ThiS is a small sulfur-carrier protein of thiamine biosynthesis, and the version targeted here came from Actinomycetes. The binding site spanned its short strands, the neighboring loops and the C-terminal tail. The binder was an antibody Fv. All structures and outcomes below were computed, and none was measured in an experiment.

Target sequence: MTTPTITVTLHGETTTLPACTVADIVARVTGTDNPQGVAIAVNNHVVVRSTWDQPLADGDTIEVLTAVQGG

Starting antibody: VH: EVQLVESGGGLVQPGGSLRLSCAASGFTISNSLMHWVRQAPGKGLEWVASIQPNTGYISYADSVKGRFTISADTSKNTAYLQMNSLRAEDTAVYYCARSDFTEDSDGDPILYFAYWGQGTLVTVSS VL: DIQMTQSPSSLSASVGDRVTITCRASQSIYNFLAWYQQKPGKAPKLLIYSADTLESGVPSRFSGSRSGTDFTLTISSLQPEDFATYYCQQSFSLSSSFTFGQGTKVEIK

The predicted pose of the binder on its target:
């Protein structure tokens, strides 16, 4: 039983996770596997929804942004 | 109505420091993605820095990393740009902007700078 | 960094002309492209976001389109109030550059 781990930076904080995909980190952060109004950036670039199955790598920087609620 | 009002610009010597403020009204900045964009005299627009207070997201252009610090005080509904080690090439009008961030028809997130302040002039000259 | 190359750098046109401004991204940015209008002494104003969606209150004579990494702003019938400089902007890179094109100055003859 070997589940490799990766270390990523999430909003500036280092986090160790089992090897996973962008979709997995989205579910972890948002609490759902089909969130609305969120953007995911990995290494400073937006990851479009069609590519959320891509694996995260050790050392990746991840940002989750929420849709702006207009006034 | 949404309004952004920049202040704090002025004349400063090279190596000096200056703090810009962006007072927001008509919305709460805690849930917004806020930006600083500058424009040197007779030149184009250059993005400088961004902050989203509720997520802790902060980013900087390479030209200002290590010298400028973006921050927000949500209790005052105000964003700030602390500028240190100023250089002549930092001379510009500095705009504050709020982006909207929404999904297009395909569900992909789209960011655009929907609201802009009037700008504040920073002149770095000996 | 993603480079945005805008052309032409300036143009002169008459009221009623069709004006086309192009912006080319150095790599795929999908629909993460906005167009702004800026008049002398004023802040930029959003015209189009998501490559082809008009911002509320923007006249329908403005339109945007995308073909791969090439983006086009079109003014179907130029009006006197359209004298301005136009900028494209990518928002695909969130942390190292929200890169603007160099700008296109539109002058009314």
């Amino acid at each position: 039983m070997t589940t490799p781990t990766i270390t990523v930076t999430l909003h500036g904080e280092t986090t160790t996770l089992p090897a996973c995909t962008v979709a997995d980190i989205v579910a972890r952060v948002t609490g759902t596997d089909n969130p609305q109004g969120v953007a995911i950036a990995v290494n400073n670039h937006v990851v479009v929804r069609s590519t959320w199955d891509q694996p995260l790598a050790d050392g990746d920087t991840i940002e989750v942004l929420t849709a702006v609620q207009g006034g | 109505e949404v309004q952004l009002v920049e202040s704090g610009g002025g004349l400063v010597q090279p190596g000096g420091s200056l703090r810009l403020s962006c007072a927001a009204s008509g919305f709460t900045i805690s849930n917004s993605l806020m930006h600083w964009v500058r424009q040197a005299p007779g030149k184009g627009l250059e993005w400088v820095a961004s902050i989203q207070p509720n997520t802790g997201y902060i980013s900087y252009a390479d030209s200002v990393k290590g010298r400028f610090t973006i921050s927000a005080d949500t209790s005052k509904n105000t964003a700030y740009l602390q500028m240190n080690s100023l250089r002549a090439e930092d001379t510009a009008v500095y705009y504050c902007a709020r982006s909207d961030f929404t999904e297009d028809s395909d569900g992909d997130p789209i960011l655009y700078f929907a609201y802009w302040g009037q700008g504040t002039l920073v002149t770095v000259s000996s | 960094d993603i480079q945005m190359t805008q052309s032409p750098s300036s143009l002169s046109a008459s009221v009623g002309d069709r004006v086309t401004i192009t912006c080319r991204a150095s790599q795929s940015i999908y629909n993460f492209l906005a167009w702004y209008q800026q008049k002398p002494g004023k802040a930029p104003k959003l015209l189009i976001y998501s490559a082809d969606t008009l911002e509320s209150g923007v006249p329908s004579r403005f339109s945007g389109s995308r073909s791969g990494t090439d983006f086009t702003l079109t003014i179907s019938s130029l009006q006197p109030e359209d004298f301005a400089t136009y900028y494209c902007q990518q928002s695909f890179s969130l942390s190292s550059s929200f890169t603007f094109g160099q700008g296109t100055k539109v002058e009314i003859k």

Numbering runs sequentially along each chain, with H: marking the heavy chain, L: the light chain and no prefix the target. At the start, CDR-H2 lay against the Glu63–Thr66 strand, CDR-H3 reached from Val38 to Arg49, and the light chain covered Asn44 to Val48. Each mutant was built from and compared with the best design so far, called the parent sequence.

The first swap was H:F101V, and predicted binding was stronger than for the parent sequence. H:Phe101, in CDR-H3, had rested against Val38, Thr66 and Ala67. Valine kept only Ala67, and L:Ile2 lost touch with His45. Those losses did not explain the gain, though a compact side chain may have let the loop settle more comfortably. The swap was carried forward.

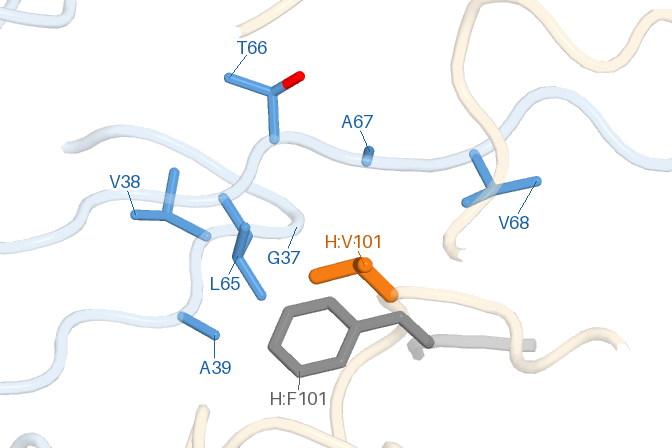
H:F101V near Val38, Thr66 and Ala67, with the old side chain in gray, the new one in orange and target residues in blue. Only one of the repeated predictions is pictured each time, with dashes for its possible hydrogen bonds; the text goes by what most predictions agree on, which may be fewer bonds.

Together, H:Q52S, H:Y57V and L:S96N made for a far worse predicted binder. In CDR-H2, H:Gln52 had hydrogen-bonded to the Thr66 backbone and H:Tyr57 had covered Glu63 and Leu65, while L:Ser96 only grazed Asn44. The mutant could not be placed reliably. Shorter CDR-H2 side chains may have fallen short of the strand, but no single swap could be blamed.

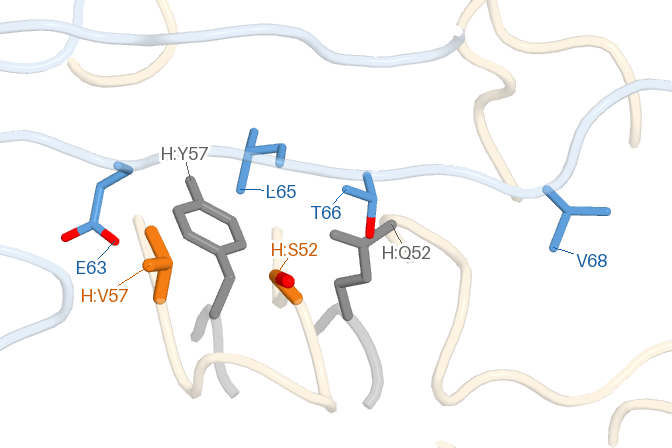
H:Q52S and H:Y57V beside Glu63, Leu65 and Thr66.

H:D108E was predicted to lower affinity. H:Asp108, in CDR-H3, had sat against Val48 and hydrogen-bonded to the Arg49 backbone. Glutamate kept both interactions and added packing with Arg49. Elsewhere, some contacts appeared, but hydrogen bonds from H:Glu103 to Gly37 and from L:Ser95 to Asn44 vanished. The extra methylene may have nudged the wider interface out of position.

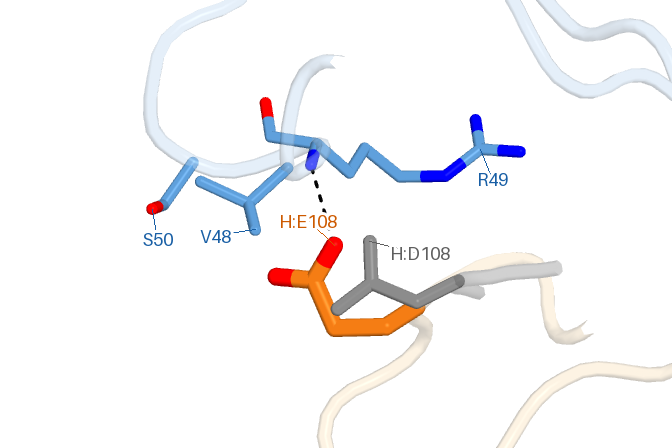
H:D108E next to Val48 and Arg49.

With H:P109I, modelled binding went down. The CDR-H3 proline had nestled against Ala39, and no dependable pose emerged with isoleucine. A bulkier, branched side chain may have been hard to fit against that strand.

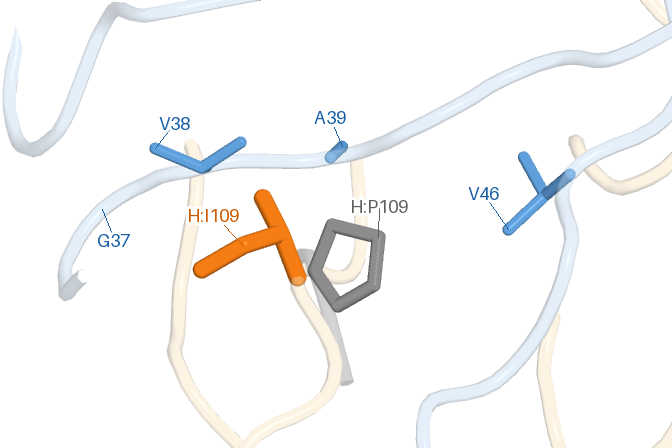
H:P109I facing Val38, Ala39 and Val46.

Under H:D108R and L:S91E, the computed interface became much weaker. L:Ser91 had only brushed Val46, while H:Asp108 had gripped the Arg49 backbone. The new pose was uncertain. Arginine is poorly suited to accepting a hydrogen bond and would bring positive charge toward Arg49, while glutamate would put a charge near hydrophobic Val46. Either could have hurt.

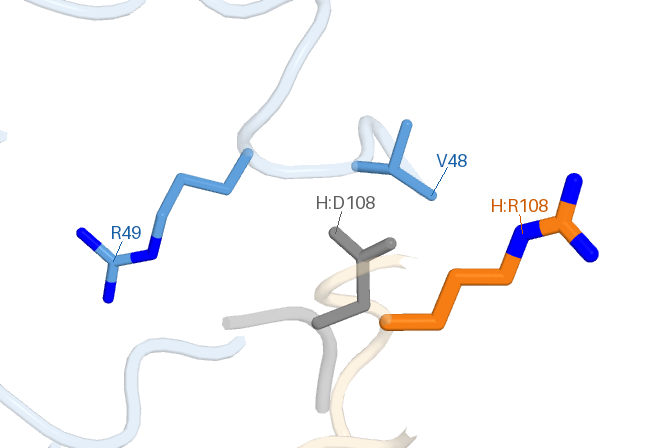
H:D108R alongside Val48 and Arg49.

The mutant with H:P109L and L:S96N was expected to bind less tightly than the parent sequence. It replaced the proline on Ala39 and the CDR-L3 serine near Asn44, and gave no trustworthy pose. The result echoed isoleucine at H:109, although the second swap left leucine's share unclear.

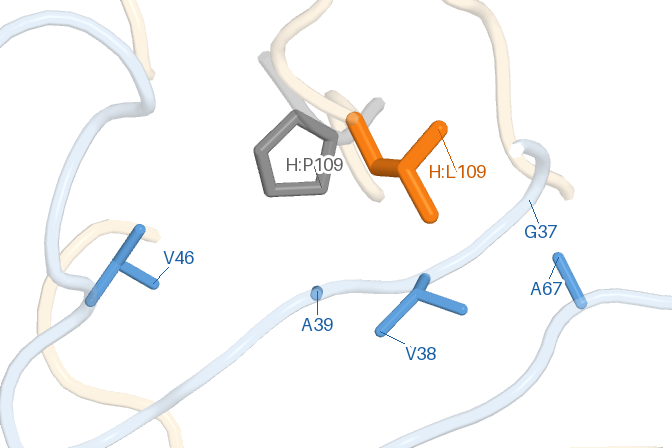
H:P109L near Val38, Ala39 and Val46.

Binding for L:S93N was predicted to be weaker than for the parent sequence. L:Ser93, in CDR-L3, had hydrogen-bonded to the Asn44 backbone, and the mutant's placement was unresolved. Asparagine can form such bonds too, but its larger amide may not have matched the spacing of the short hydroxyl.

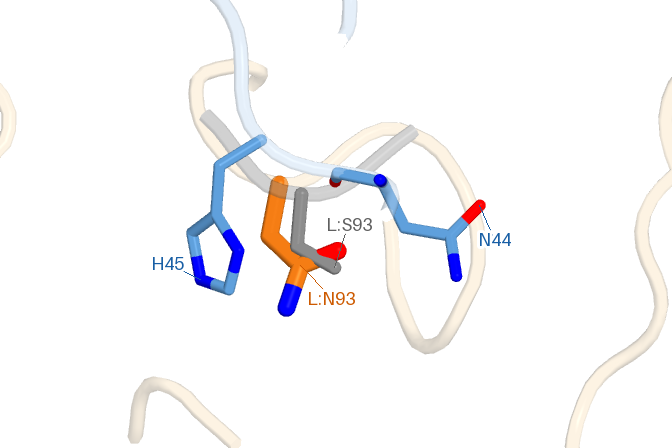
L:S93N beside Asn44 and His45.

H:Y57M made for a worse binder in the calculations. The tyrosine had lain across Glu63 and Leu65, and methionine yielded no convincing pose. A flat, rigid ring probably covered this strand surface better than a flexible chain could.

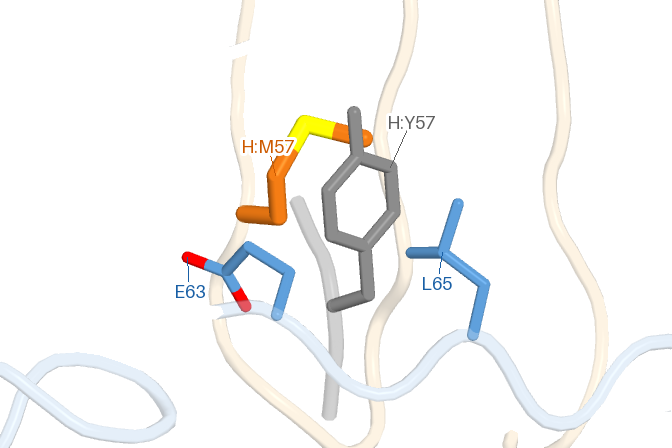
H:Y57M over Glu63 and Leu65.

The pair H:D108S and H:L111V came out as strongly affinity-lowering in the predictions. Both swaps trimmed CDR-H3 side chains: the aspartate at Val48 and Arg49, and the leucine resting on Ala39. Lost reach at either spot was a plausible cause, but the complex was too uncertain to check.

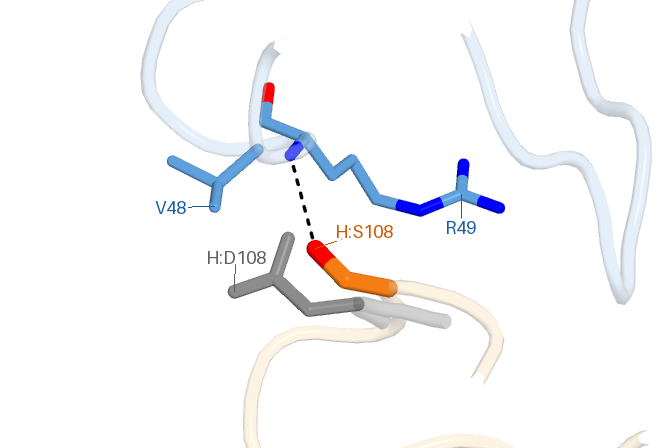
H:D108S next to Val48 and Arg49.

With H:S32A and H:T55E, predicted binding went up sharply. In CDR-H1, H:Ala32 only skimmed the target, much as serine had. In CDR-H2, H:Thr55 had hovered near His11 and Val64–Thr66, whereas glutamate lay against Leu65 and Thr66 and hydrogen-bonded to Thr66's backbone and side chain. Its longer reach and carboxylate seemed the likelier source of the gain, though neither swap was tested alone. Both joined the parent sequence.

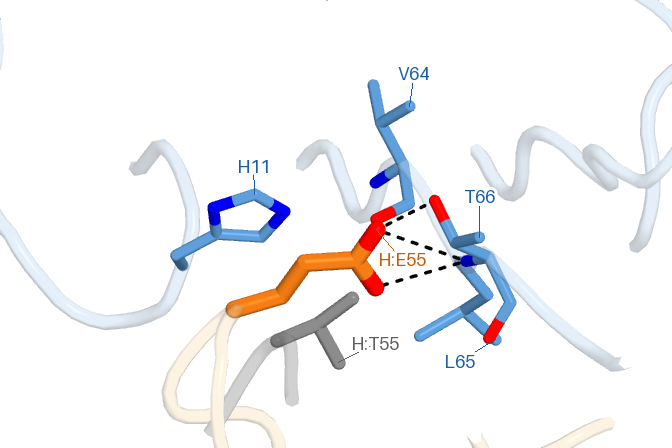
H:T55E among His11, Val64, Leu65 and Thr66.

Under H:R98H, the modelled interface became far weaker. H:Arg98, at the base of CDR-H3, had leaned on Val68 in the target's tail, and histidine left no well-defined pose. The shorter ring may have missed Val68, or failed to support the loop as arginine did.

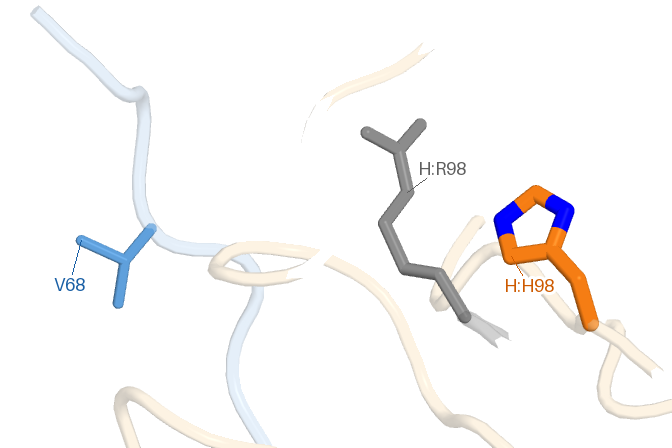
H:R98H near Val68.

A mutant carrying H:E55T, L:F32W and L:Y49S was expected to bind much less tightly. It gave up the glutamate bonded to Thr66, enlarged the CDR-L1 ring on Val46 and shrank a framework tyrosine near Gly71. No credible pose remained. Earlier designs had been placed well with H:Thr55, so the light-chain swaps probably contributed.

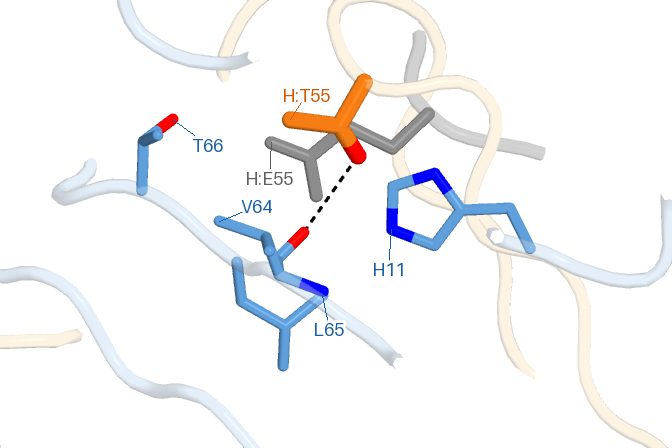
H:E55T beside Val64, Leu65 and Thr66.

Predicted binding for H:Y112W, L:Y30L and L:F92L was far below that of the parent sequence. H:Tyr112 had skirted Gly70 and Gly71, L:Tyr30 had covered Val48, and L:Phe92 had lain on His45 and Val46. With these aromatics changed at once and the pose in doubt, the cause could not be assigned.

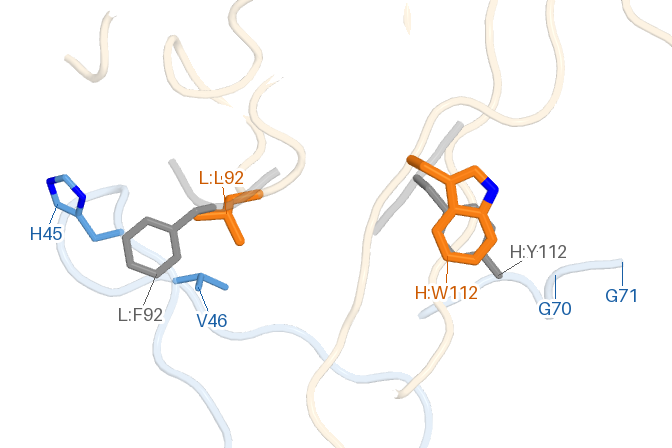
L:F92L by His45 and Val46, and H:Y112W by Gly70 and Gly71.

On its own, L:F92G made for a much worse predicted binder. Besides its ring contacts, L:Phe92 had formed a backbone-to-backbone hydrogen bond with Val46. The mutant found no reliable position. Glycine could in principle keep that bond, but it removed the side-chain packing and probably loosened CDR-L3.

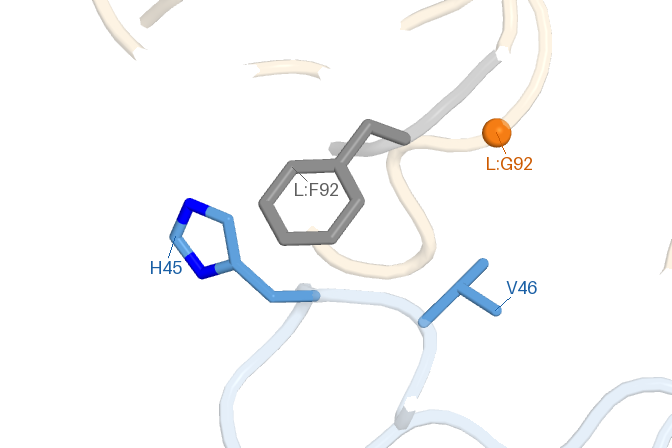
L:F92G near His45 and Val46, with the mutant laid onto the parent's pose.

H:P109S was predicted to leave affinity about the same. Proline had touched Ala39 and Val46. Serine kept Ala39 and hydrogen-bonded to the Val38 backbone, while H:Asp100 picked up Gly70. Alongside the isoleucine and leucine mutants, this suggested that small size mattered more here than the proline ring. The parent sequence stayed as it was.

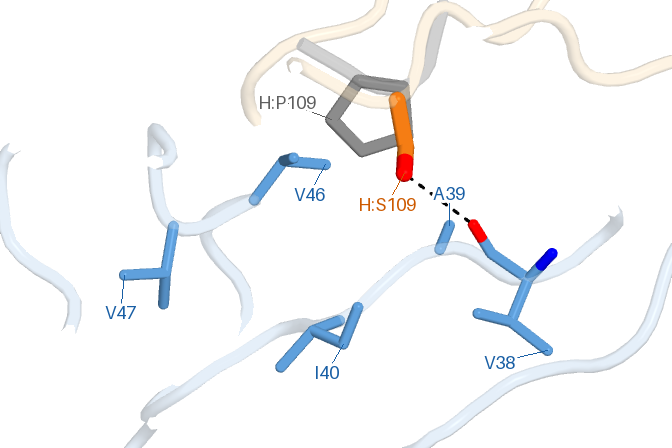
H:P109S near Val38, Ala39 and Val46.

With L:Y30K, L:Y49G and L:L94F, computed binding dropped steeply. Lysine scarcely reached Val48, and glycine lost the faint contact with Gly71. L:Phe94 spread across Ala39, Ala41, Val46 and Leu65, but lacked leucine's backbone bond to Asn44. Although L:Ser93 gained a bond there, H:Glu103 let go of Gln36, Gly37 and Gln69. The broader hydrophobic contact apparently did not offset the losses.

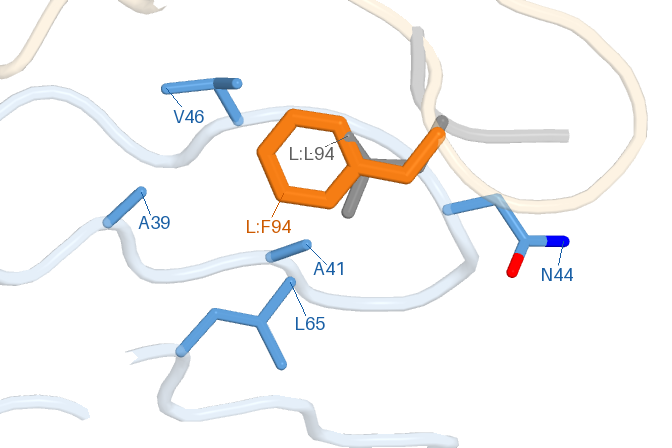
L:L94F among Ala39, Ala41, Asn44, Val46 and Leu65.

Under H:T102Y, H:P109S and L:F92L, the predicted interface became stronger. H:Thr102 had hardly met the tail, whereas tyrosine lay against Gly70 and Gly71, whose lack of side chains leaves backbone open to a flat ring. H:Ser109 made only light contact, and L:Leu92 kept His45 and the backbone bond to Val46. Other CDR-H3 residues gained packing on Val38, Val46 and Gly70, while H:Glu103 lost its hold around Gly37 and Gln69.

Since H:P109S alone had been neutral, tyrosine was a plausible contributor, but it was never isolated. The result also showed that L:Leu92 could be tolerated. All three swaps entered the parent sequence.

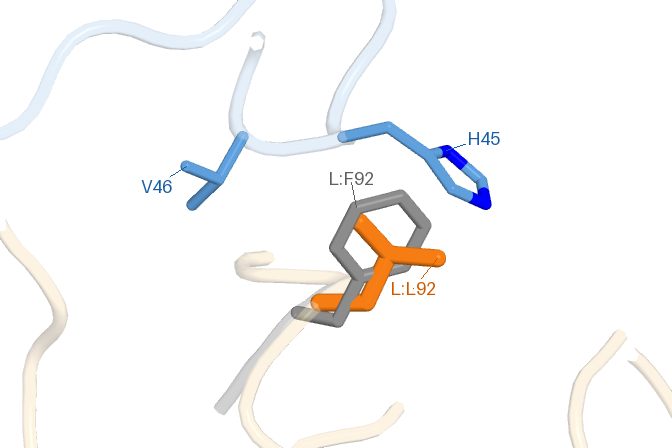
L:F92L against His45 and Val46.

The mutant with H:E55L and L:Y30G was expected to bind far less tightly than the parent sequence. Leucine touched His11 and Leu65 but could not replace glutamate's hydrogen bonds to Thr66, and glycine left Val48 without the tyrosine's cover. H:Asp108 also lost its bond to the Arg49 backbone. New links from H:Gln52 to Thr66 and H:Glu103 to Arg49 seemingly fell short of compensating.

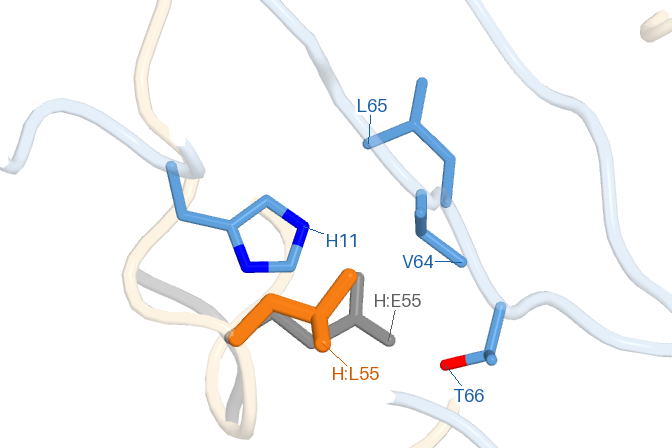
H:E55L near His11, Leu65 and Thr66.

The best design overall therefore carried H:S32A, H:T55E, H:F101V, H:T102Y, H:P109S and L:F92L. It had a confidently modelled interface and was predicted to bind far better than the starting antibody.

Final antibody: VH: EVQLVESGGGLVQPGGSLRLSCAASGFTISNALMHWVRQAPGKGLEWVASIQPNEGYISYADSVKGRFTISADTSKNTAYLQMNSLRAEDTAVYYCARSDVYEDSDGDSILYFAYWGQGTLVTVSS VL: DIQMTQSPSSLSASVGDRVTITCRASQSIYNFLAWYQQKPGKAPKLLIYSADTLESGVPSRFSGSRSGTDFTLTISSLQPEDFATYYCQQSLSLSSSFTFGQGTKVEIK

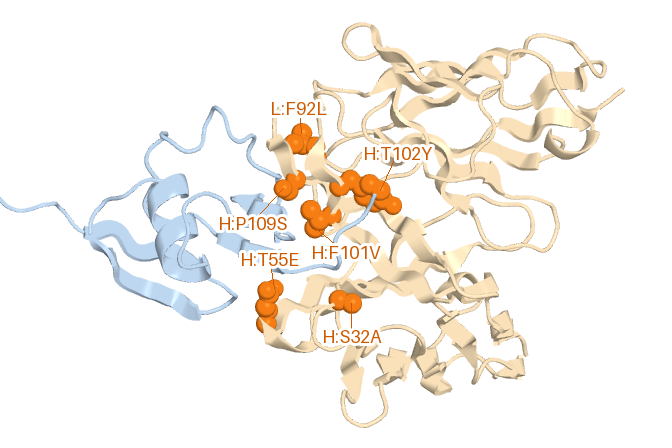
The final complex, with the target in pale blue, the binder in pale orange and side chains that differ from the start as orange spheres.

For this target, the predictions favored hydrogen bonds to exposed backbone, flanked by well-fitted packing. Along Glu63–Thr66, that meant glutamate at H:55 and glutamine at H:52 to engage Thr66, with a tyrosine ring at H:57. Along the tail, the best design used a long arginine at H:98, tyrosine at H:102 and a compact valine at H:101, whose backbone bonded to Val68 and Gly70.

Across Asn44–Arg49, the predictions favored aspartate at H:108, a small serine at L:93 and a sizable hydrophobic residue at L:92, where leucine or phenylalanine could serve. The aromatics at L:30 and L:32 and the leucine at L:94 also looked worth keeping, although they were only changed in combinations. The swaps to avoid, by these predictions, were bulky branched residues at H:109, a longer side chain at H:108 or L:93, and those that stripped packing from His45, Val46, Val48 or Leu65.